# Reading a Minibinder's Interface with Prefoldin Subunit 2

The binder covers a patch of prefoldin subunit 2 from Parachela where helices lie beside exposed strands, mixing hydrophobic and charged side chains.

Target: MAEGSGDNTKKDTEQIVSIFSRLRQEQGSLSDKLAELEADLSEHTLVLQMMEKLEPERKCFRRVGGVLVERTVAEFIPAISDTKTQISNMLVTMREQLESKTKELQEYKKLHKIVVRGVDAPDMTIEEMSAVGSA

Starting 66-residue minibinder: QNFFESENVLVAYLPSSGEFVAIVPENEELEKKVLELLKELPGELSKAVFKEFKKKVKKLVKEFEQ

Co-folded model of the target and the binder:
Amino acid sequence: MAEGSGDNTKKDTEQIVSIFSRLRQEQGSLSDKLAELEADLSEHTLVLQMMEKLEPERKCFRRVGGVLVERTVAEFIPAISDTKTQISNMLVTMREQLESKTKELQEYKKLHKIVVRGVDAPDMTIEEMSAVGSA
Amino acid sequence: QNFFESENVLVAYLPSSGEFVAIVPENEELEKKVLELLKELPGELSKAVFKEFKKKVKKLVKEFEQ
């Protein structure tokens, strides 16, 4: 009870920073995964568009999991189309998750009056991090 | 790019499936050489592995068109 209130304030500040850092890390991870899936969707779309222009009986060789399999273009198109749809559905969900995390971050930042360097203020050098305004 | 296309060949890397795809015209010599490249691939496929595979396929197609 009579323990220093300054220690409690410092611990609260450290916890606030820790939680914010976790939220930022989670947001970054979601953003990275989203970018990967968007690129993957684009690749599947392009390959599908090209295959749809080819003769359906053309040979397609697939290498997956150390296995080499021969298929026709006609057999492969439904497989690529199904995967494309799955990626598209995952993108919808992941965009919603990223939006939700972004809102959570902004609310936490507003609640605790957090200022993010490089976003809310100019980037500083290592020397500036230890002493602001030292030229 | 995770693909390469020419008049004779389409090759692609599909990361979600972890697979390479190769489509060649009905030419036994070119087909056999592309199959050899596919068989030489390591068990674990990646974007970096595809980059080397694509380079070899481009060289093969260029030699074939000469």

All structures and outcomes come from prediction and may not reflect real binding. Each round mutates the parent, the best design so far.

## Round 1

Problem: Does changing Phe20 to Arg and Pro42 to Ala weaken binding?

Solution: Yes, predicted binding drops. Strand position 20 loses its backbone bond to target Arg63 and brings positive charge near target Arg62. Loop position 42 also loses its bond to Arg63. Either mutation could be responsible.

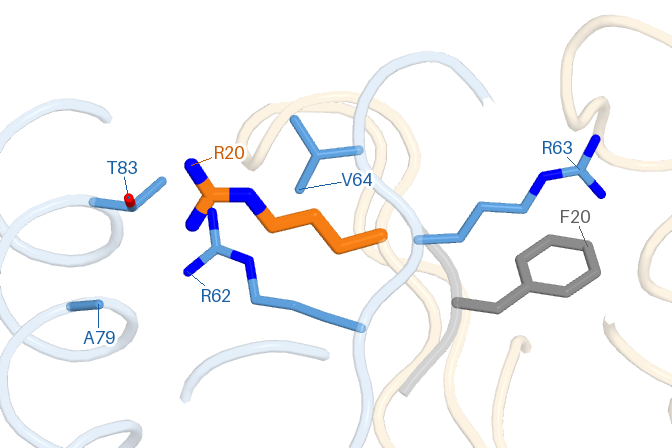
Phe20 to Arg near target Arg62 and Arg63, with the old side chain gray, the new orange and target residues blue. These views use one predicted model apiece and draw its polar contacts as dashes; the description keeps to bonds found in a majority of the models.

## Round 2

Problem: Should Val24 to Lys be avoided?

Solution: Not necessarily; it is predicted to be neutral. This loop residue gains a salt bridge to target Glu70 and a backbone bond to target Lys59. Binder Glu31 loses its salt bridge to Lys59, perhaps offsetting the gain.

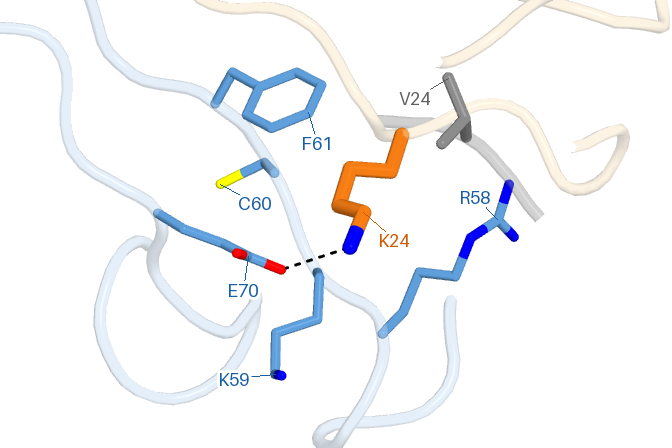
Val24 to Lys near target Lys59 and Glu70.

## Round 3

Problem: How do Leu14 to Ile and Leu38 to Tyr together affect binding?

Solution: Predicted binding is far weaker. In the parent, strand residue Leu14 touches target His44, and helix residue Leu38 touches target Phe61 and Leu68. The variant cannot be placed reliably, so contacts offer no explanation.

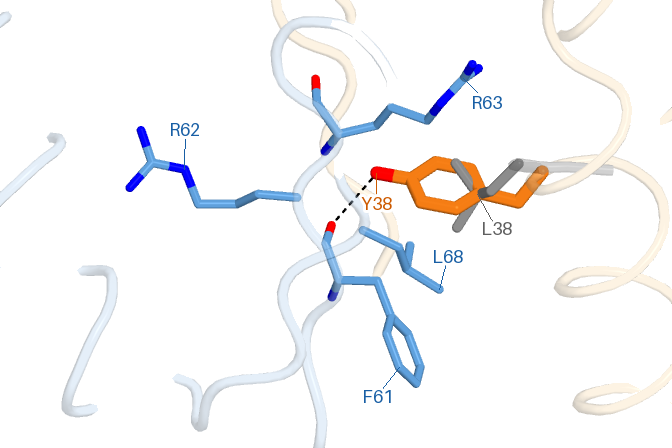
Leu38 to Tyr near target Phe61 and Leu68.

## Round 4

Problem: Tighter or looser after Glu31 to Ile?

Solution: Neither, the prediction suggests. This helix position keeps touching target Phe61 but loses its salt bridge to target Lys59, which appears dispensable here.

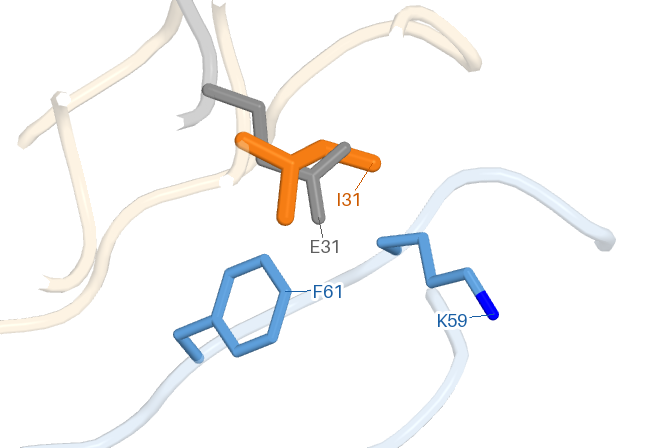
Glu31 to Ile near target Lys59 and Phe61.

## Round 5

Problem: Does Leu14 to Arg improve affinity?

Solution: No, predicted affinity drops. The side chain leaves target His44 for Phe76, Ile80 and Thr83, bringing its charge near target Arg62. Repulsion may contribute, as may the loss of binder Pro15's contact with target Asp40.

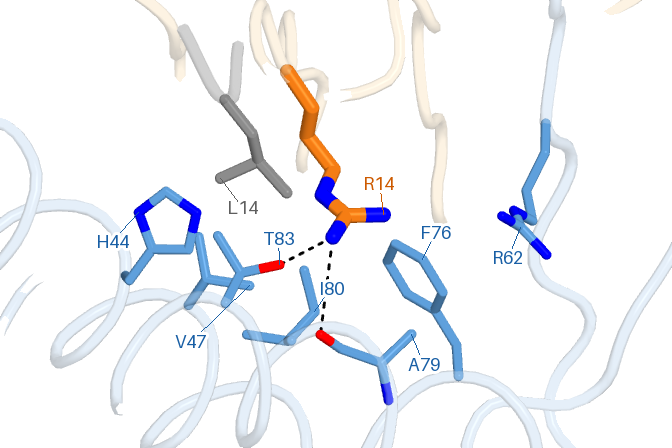
Leu14 to Arg near target His44, Arg62 and Phe76.

## Round 6

Problem: If Glu19 to Leu is introduced, does binding go down?

Solution: No, predicted binding rises, and this becomes the parent. Position 19 gives up a salt bridge to target Arg62 and takes the backbone bond to target Arg63 previously made by binder Phe20. The strand apparently slips by one residue into a better fit, while binder Ala12 and Leu14 gain contact with target Val47.

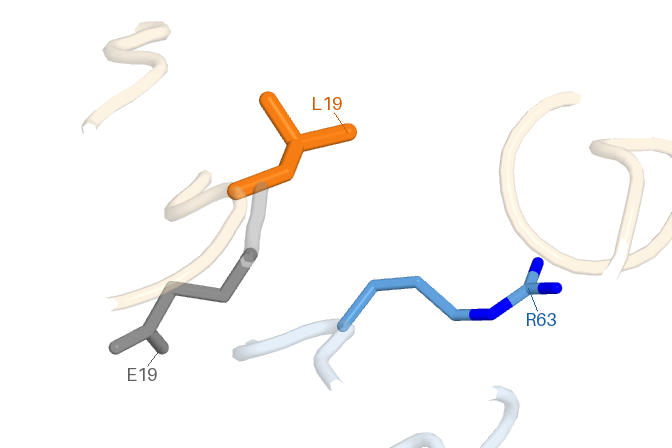
Glu19 to Leu near target Arg63, with the old binder overlaid on the new pose.

## Round 7

Problem: Does combining Val24 to Lys with Leu35 to Val weaken binding?

Solution: No, predicted binding climbs, and both mutations carry forward. Position 24 moves from target Leu54 to Arg58, despite the like charge, while helix position 35 still touches target Phe61. Binder Ile23 gains a backbone bond to target Lys59. Extended strand pairing may explain the gain, but neither mutation is isolated here.

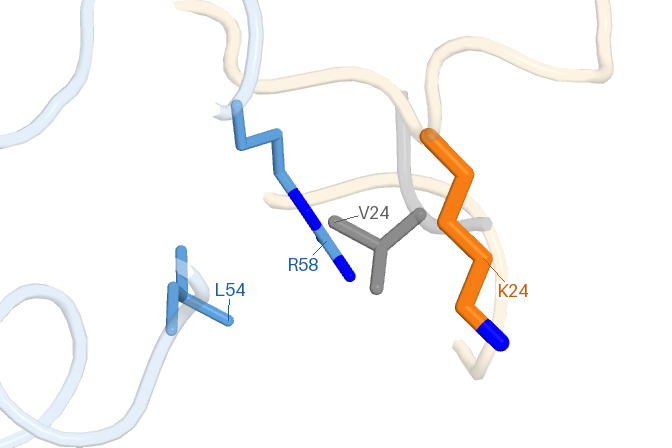
Val24 to Lys near target Leu54 and Arg58.

## Round 8

Problem: Should Pro25 to Ser be avoided?

Solution: Not necessarily; predicted binding holds. Proline makes no lasting contact from this loop, and serine only grazes target Arg58. Binder Glu26 gains a salt bridge to Arg58 without evident benefit.

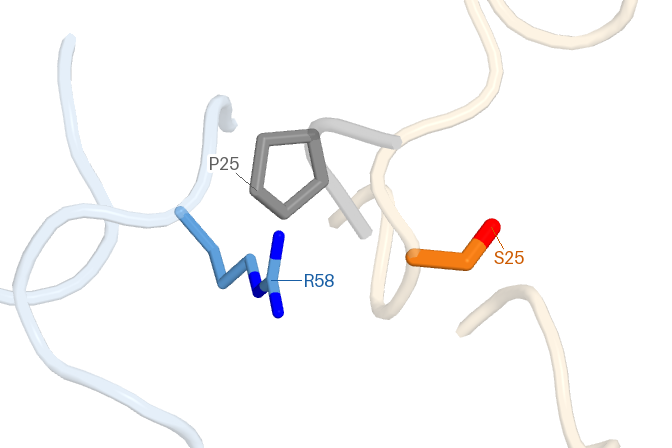
Pro25 to Ser near target Arg58, with the old binder overlaid on the new pose.

## Round 9

Problem: How does the Glu7 to Arg variant compare with the parent?

Solution: It is expected to bind about as well. Both loop residues only skim target Arg58, probably too lightly for the charge reversal to matter.

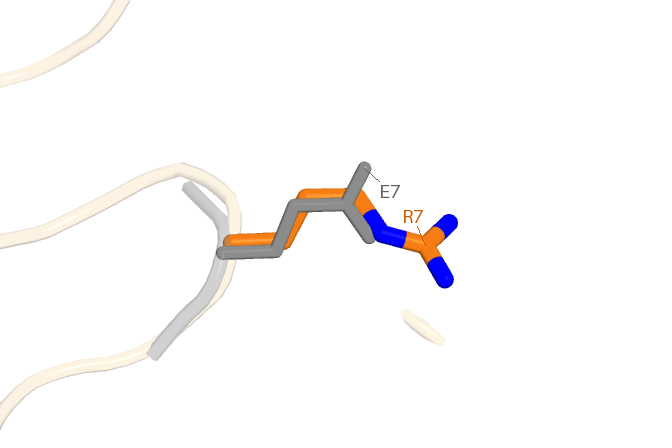
Glu7 to Arg, with no target residue close enough to draw.

## Round 10

Problem: Tighter or looser after Leu19 to Trp and Phe20 to Ala?

Solution: Much looser, by prediction. Trp19 rests against target Arg62 and Val64 but loses the backbone bond to Arg63. Alanine cannot fill Phe20's place among target Met51, Cys60, Arg62, Phe76 and Ile80. Either loss could be costly.

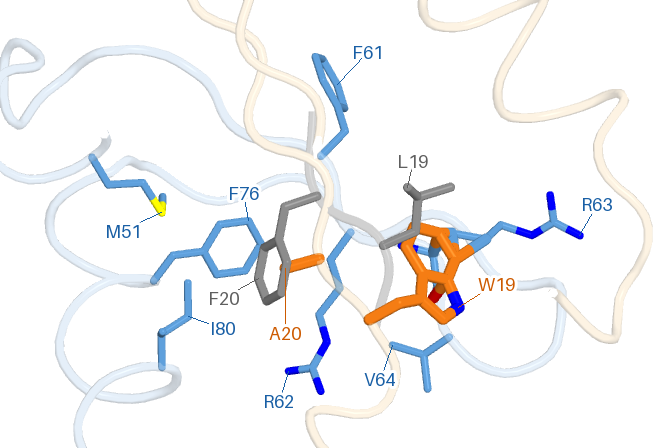
Leu19 to Trp and Phe20 to Ala near target Met51, Arg63 and Phe76.

## Round 11

Problem: Does Leu14 to Ile improve affinity?

Solution: Yes, predicted affinity improves, giving a new parent. Both residues touch target Glu43, His44 and Val47, so contacts do not explain the gain, though isoleucine's branching generally suits strands. This casts suspicion on Tyr38 in round 3, although that parent differed.

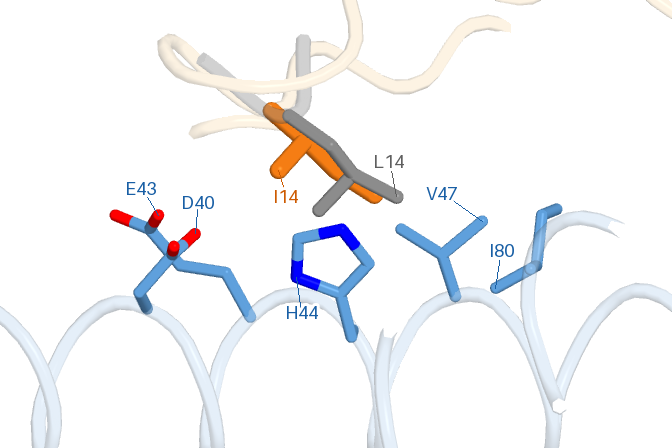
Leu14 to Ile near target Glu43, His44 and Val47.

## Round 12

Problem: With Pro25 to Arg, does binding go down?

Solution: No, it is predicted to hold steady. Both residues merely brush target Arg58, consistent with a tolerant, peripheral position.

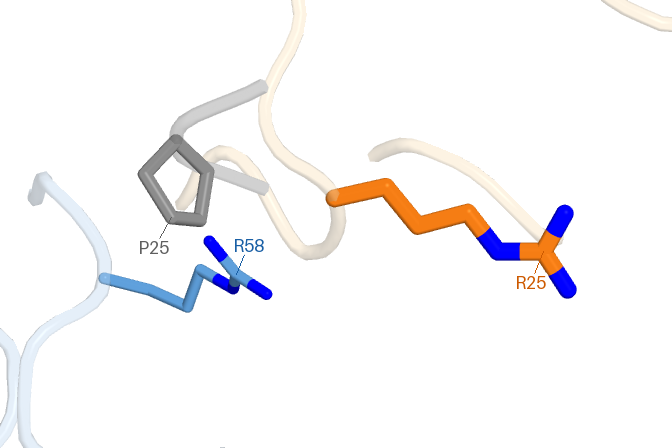
Pro25 to Arg near target Arg58, with the old binder overlaid on the new pose.

## Round 13

Problem: Do Val21 to Ala and Lys39 to Glu together weaken binding?

Solution: Yes, predicted binding drops. Strand position 21 keeps its backbone bond to target Phe61, but helix position 39 largely withdraws from target Leu68. Binder contacts with target His44, Val47 and Leu54 also change. The mutations' effects cannot be separated.

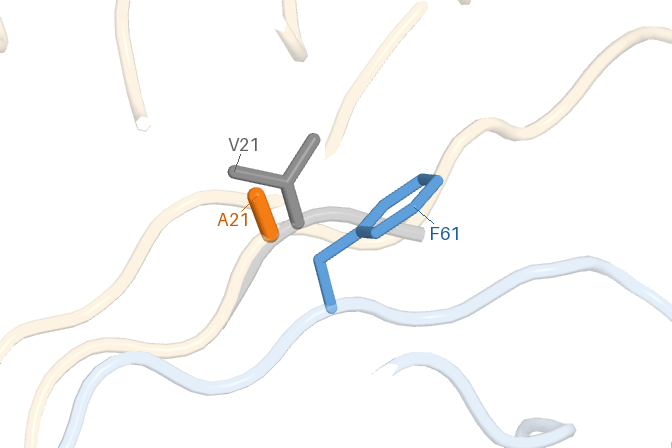
Val21 to Ala near target Phe61.

## Round 14

Problem: Should Val35 to Leu be avoided?

Solution: Not necessarily; this reversal is computed to be neutral. Either hydrophobic residue meets target Phe61, suggesting that Lys24 mattered more in round 7. Its neutrality in round 2 may reflect the earlier strand alignment.

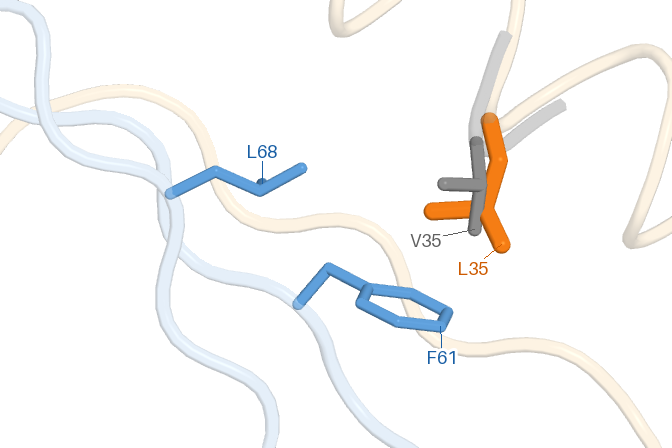
Val35 to Leu near target Phe61 and Leu68.

## Round 15

Problem: How does the Phe3 to Ile variant compare with the parent?

Solution: Predicted binding is about the same. Both residues reach from the first strand to target Leu46 and Met50, so an aromatic ring seems unnecessary.

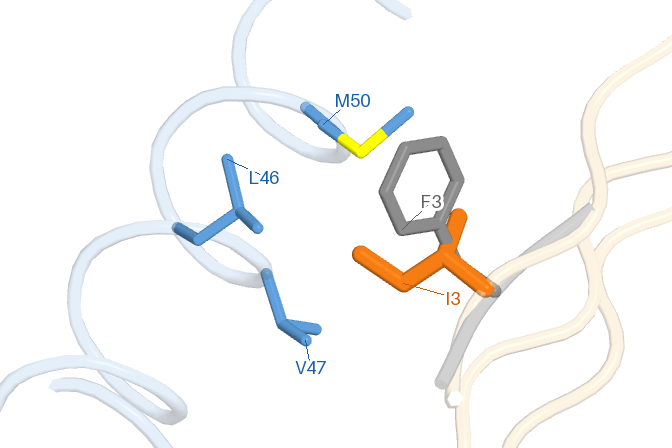
Phe3 to Ile near target Leu46 and Met50.

## Round 16

Problem: Tighter or looser after Leu19 to Tyr?

Solution: The prediction is far looser. The backbone bond to target Arg63 survives, but binder Leu10, Ile14 and Ser17 lose contact with target Leu54, Glu43 and His44, respectively. A bulky ring may disturb how the binder sits, which would also fit the Trp19 variant.

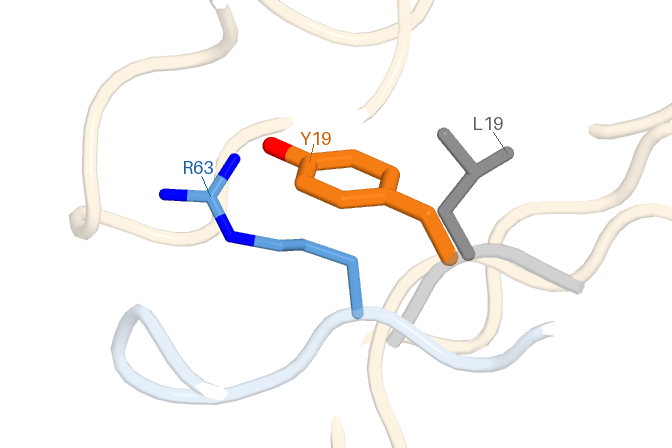
Leu19 to Tyr near target Arg63.

## Round 17

Problem: Does Ile14 to Asn improve affinity?

Solution: No, predicted affinity falls. Asparagine keeps target His44 but loses Glu43 and Val47. Together with the arginine result, this suggests that the site prefers a hydrophobic side chain.

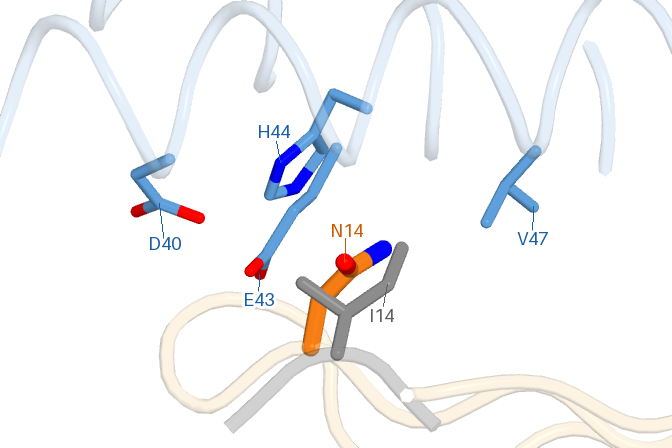
Ile14 to Asn near target Glu43, His44 and Val47.

## Round 18

Problem: If Val9 to Trp is introduced, does binding go down?

Solution: Yes, it is predicted to drop. Valine only grazes target Arg58 from its strand, and tryptophan adds little contact. Binder Ile23 loses its backbone bond to target Lys59, so the large ring may indirectly disrupt strand pairing.

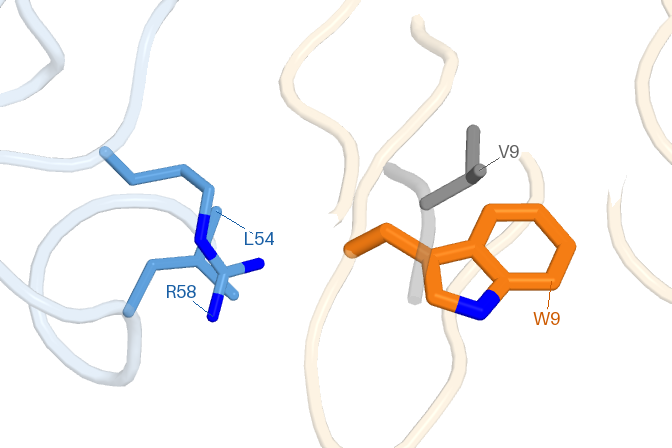
Val9 to Trp near target Leu54 and Arg58.

## The final design

The best design comes from round 11 and is predicted to bind far better than the start. It carries Leu14 to Ile, Glu19 to Leu, Val24 to Lys and Leu35 to Val.

Final sequence: QNFFESENVLVAYIPSSGLFVAIKPENEELEKKVVELLKELPGELSKAVFKEFKKKVKKLVKEFEQ

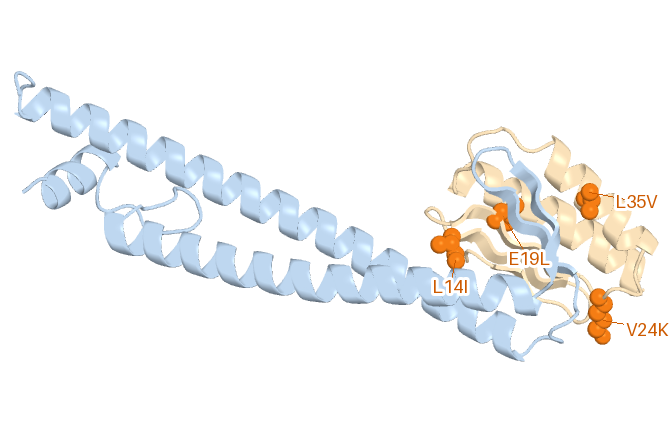
The final complex, with the target pale blue, the binder pale orange and side chains that differ from the start as orange spheres.

## What this target wants

The predictions favor a binder strand whose positions 19, 21 and 23 pair through the backbone with target Arg63, Phe61 and Lys59. They favor leucine at 19, isoleucine at 14 against target His44 and Val47, and probably lysine at 24. Binder Phe20 supplies a large hydrophobic group among target Met51, Phe76 and Ile80, while Leu38 covers target Phe61 and Leu68, though neither is tested alone.

Binder positions 3 and 35 accept alternative hydrophobic residues, and 7 and 25 tolerate changes in charge. The predictions argue against bulky aromatics at 9, 19 and possibly 38, and against arginine or asparagine at 14. Overall, strand pairing and hydrophobic fit appear to matter more than added salt bridges.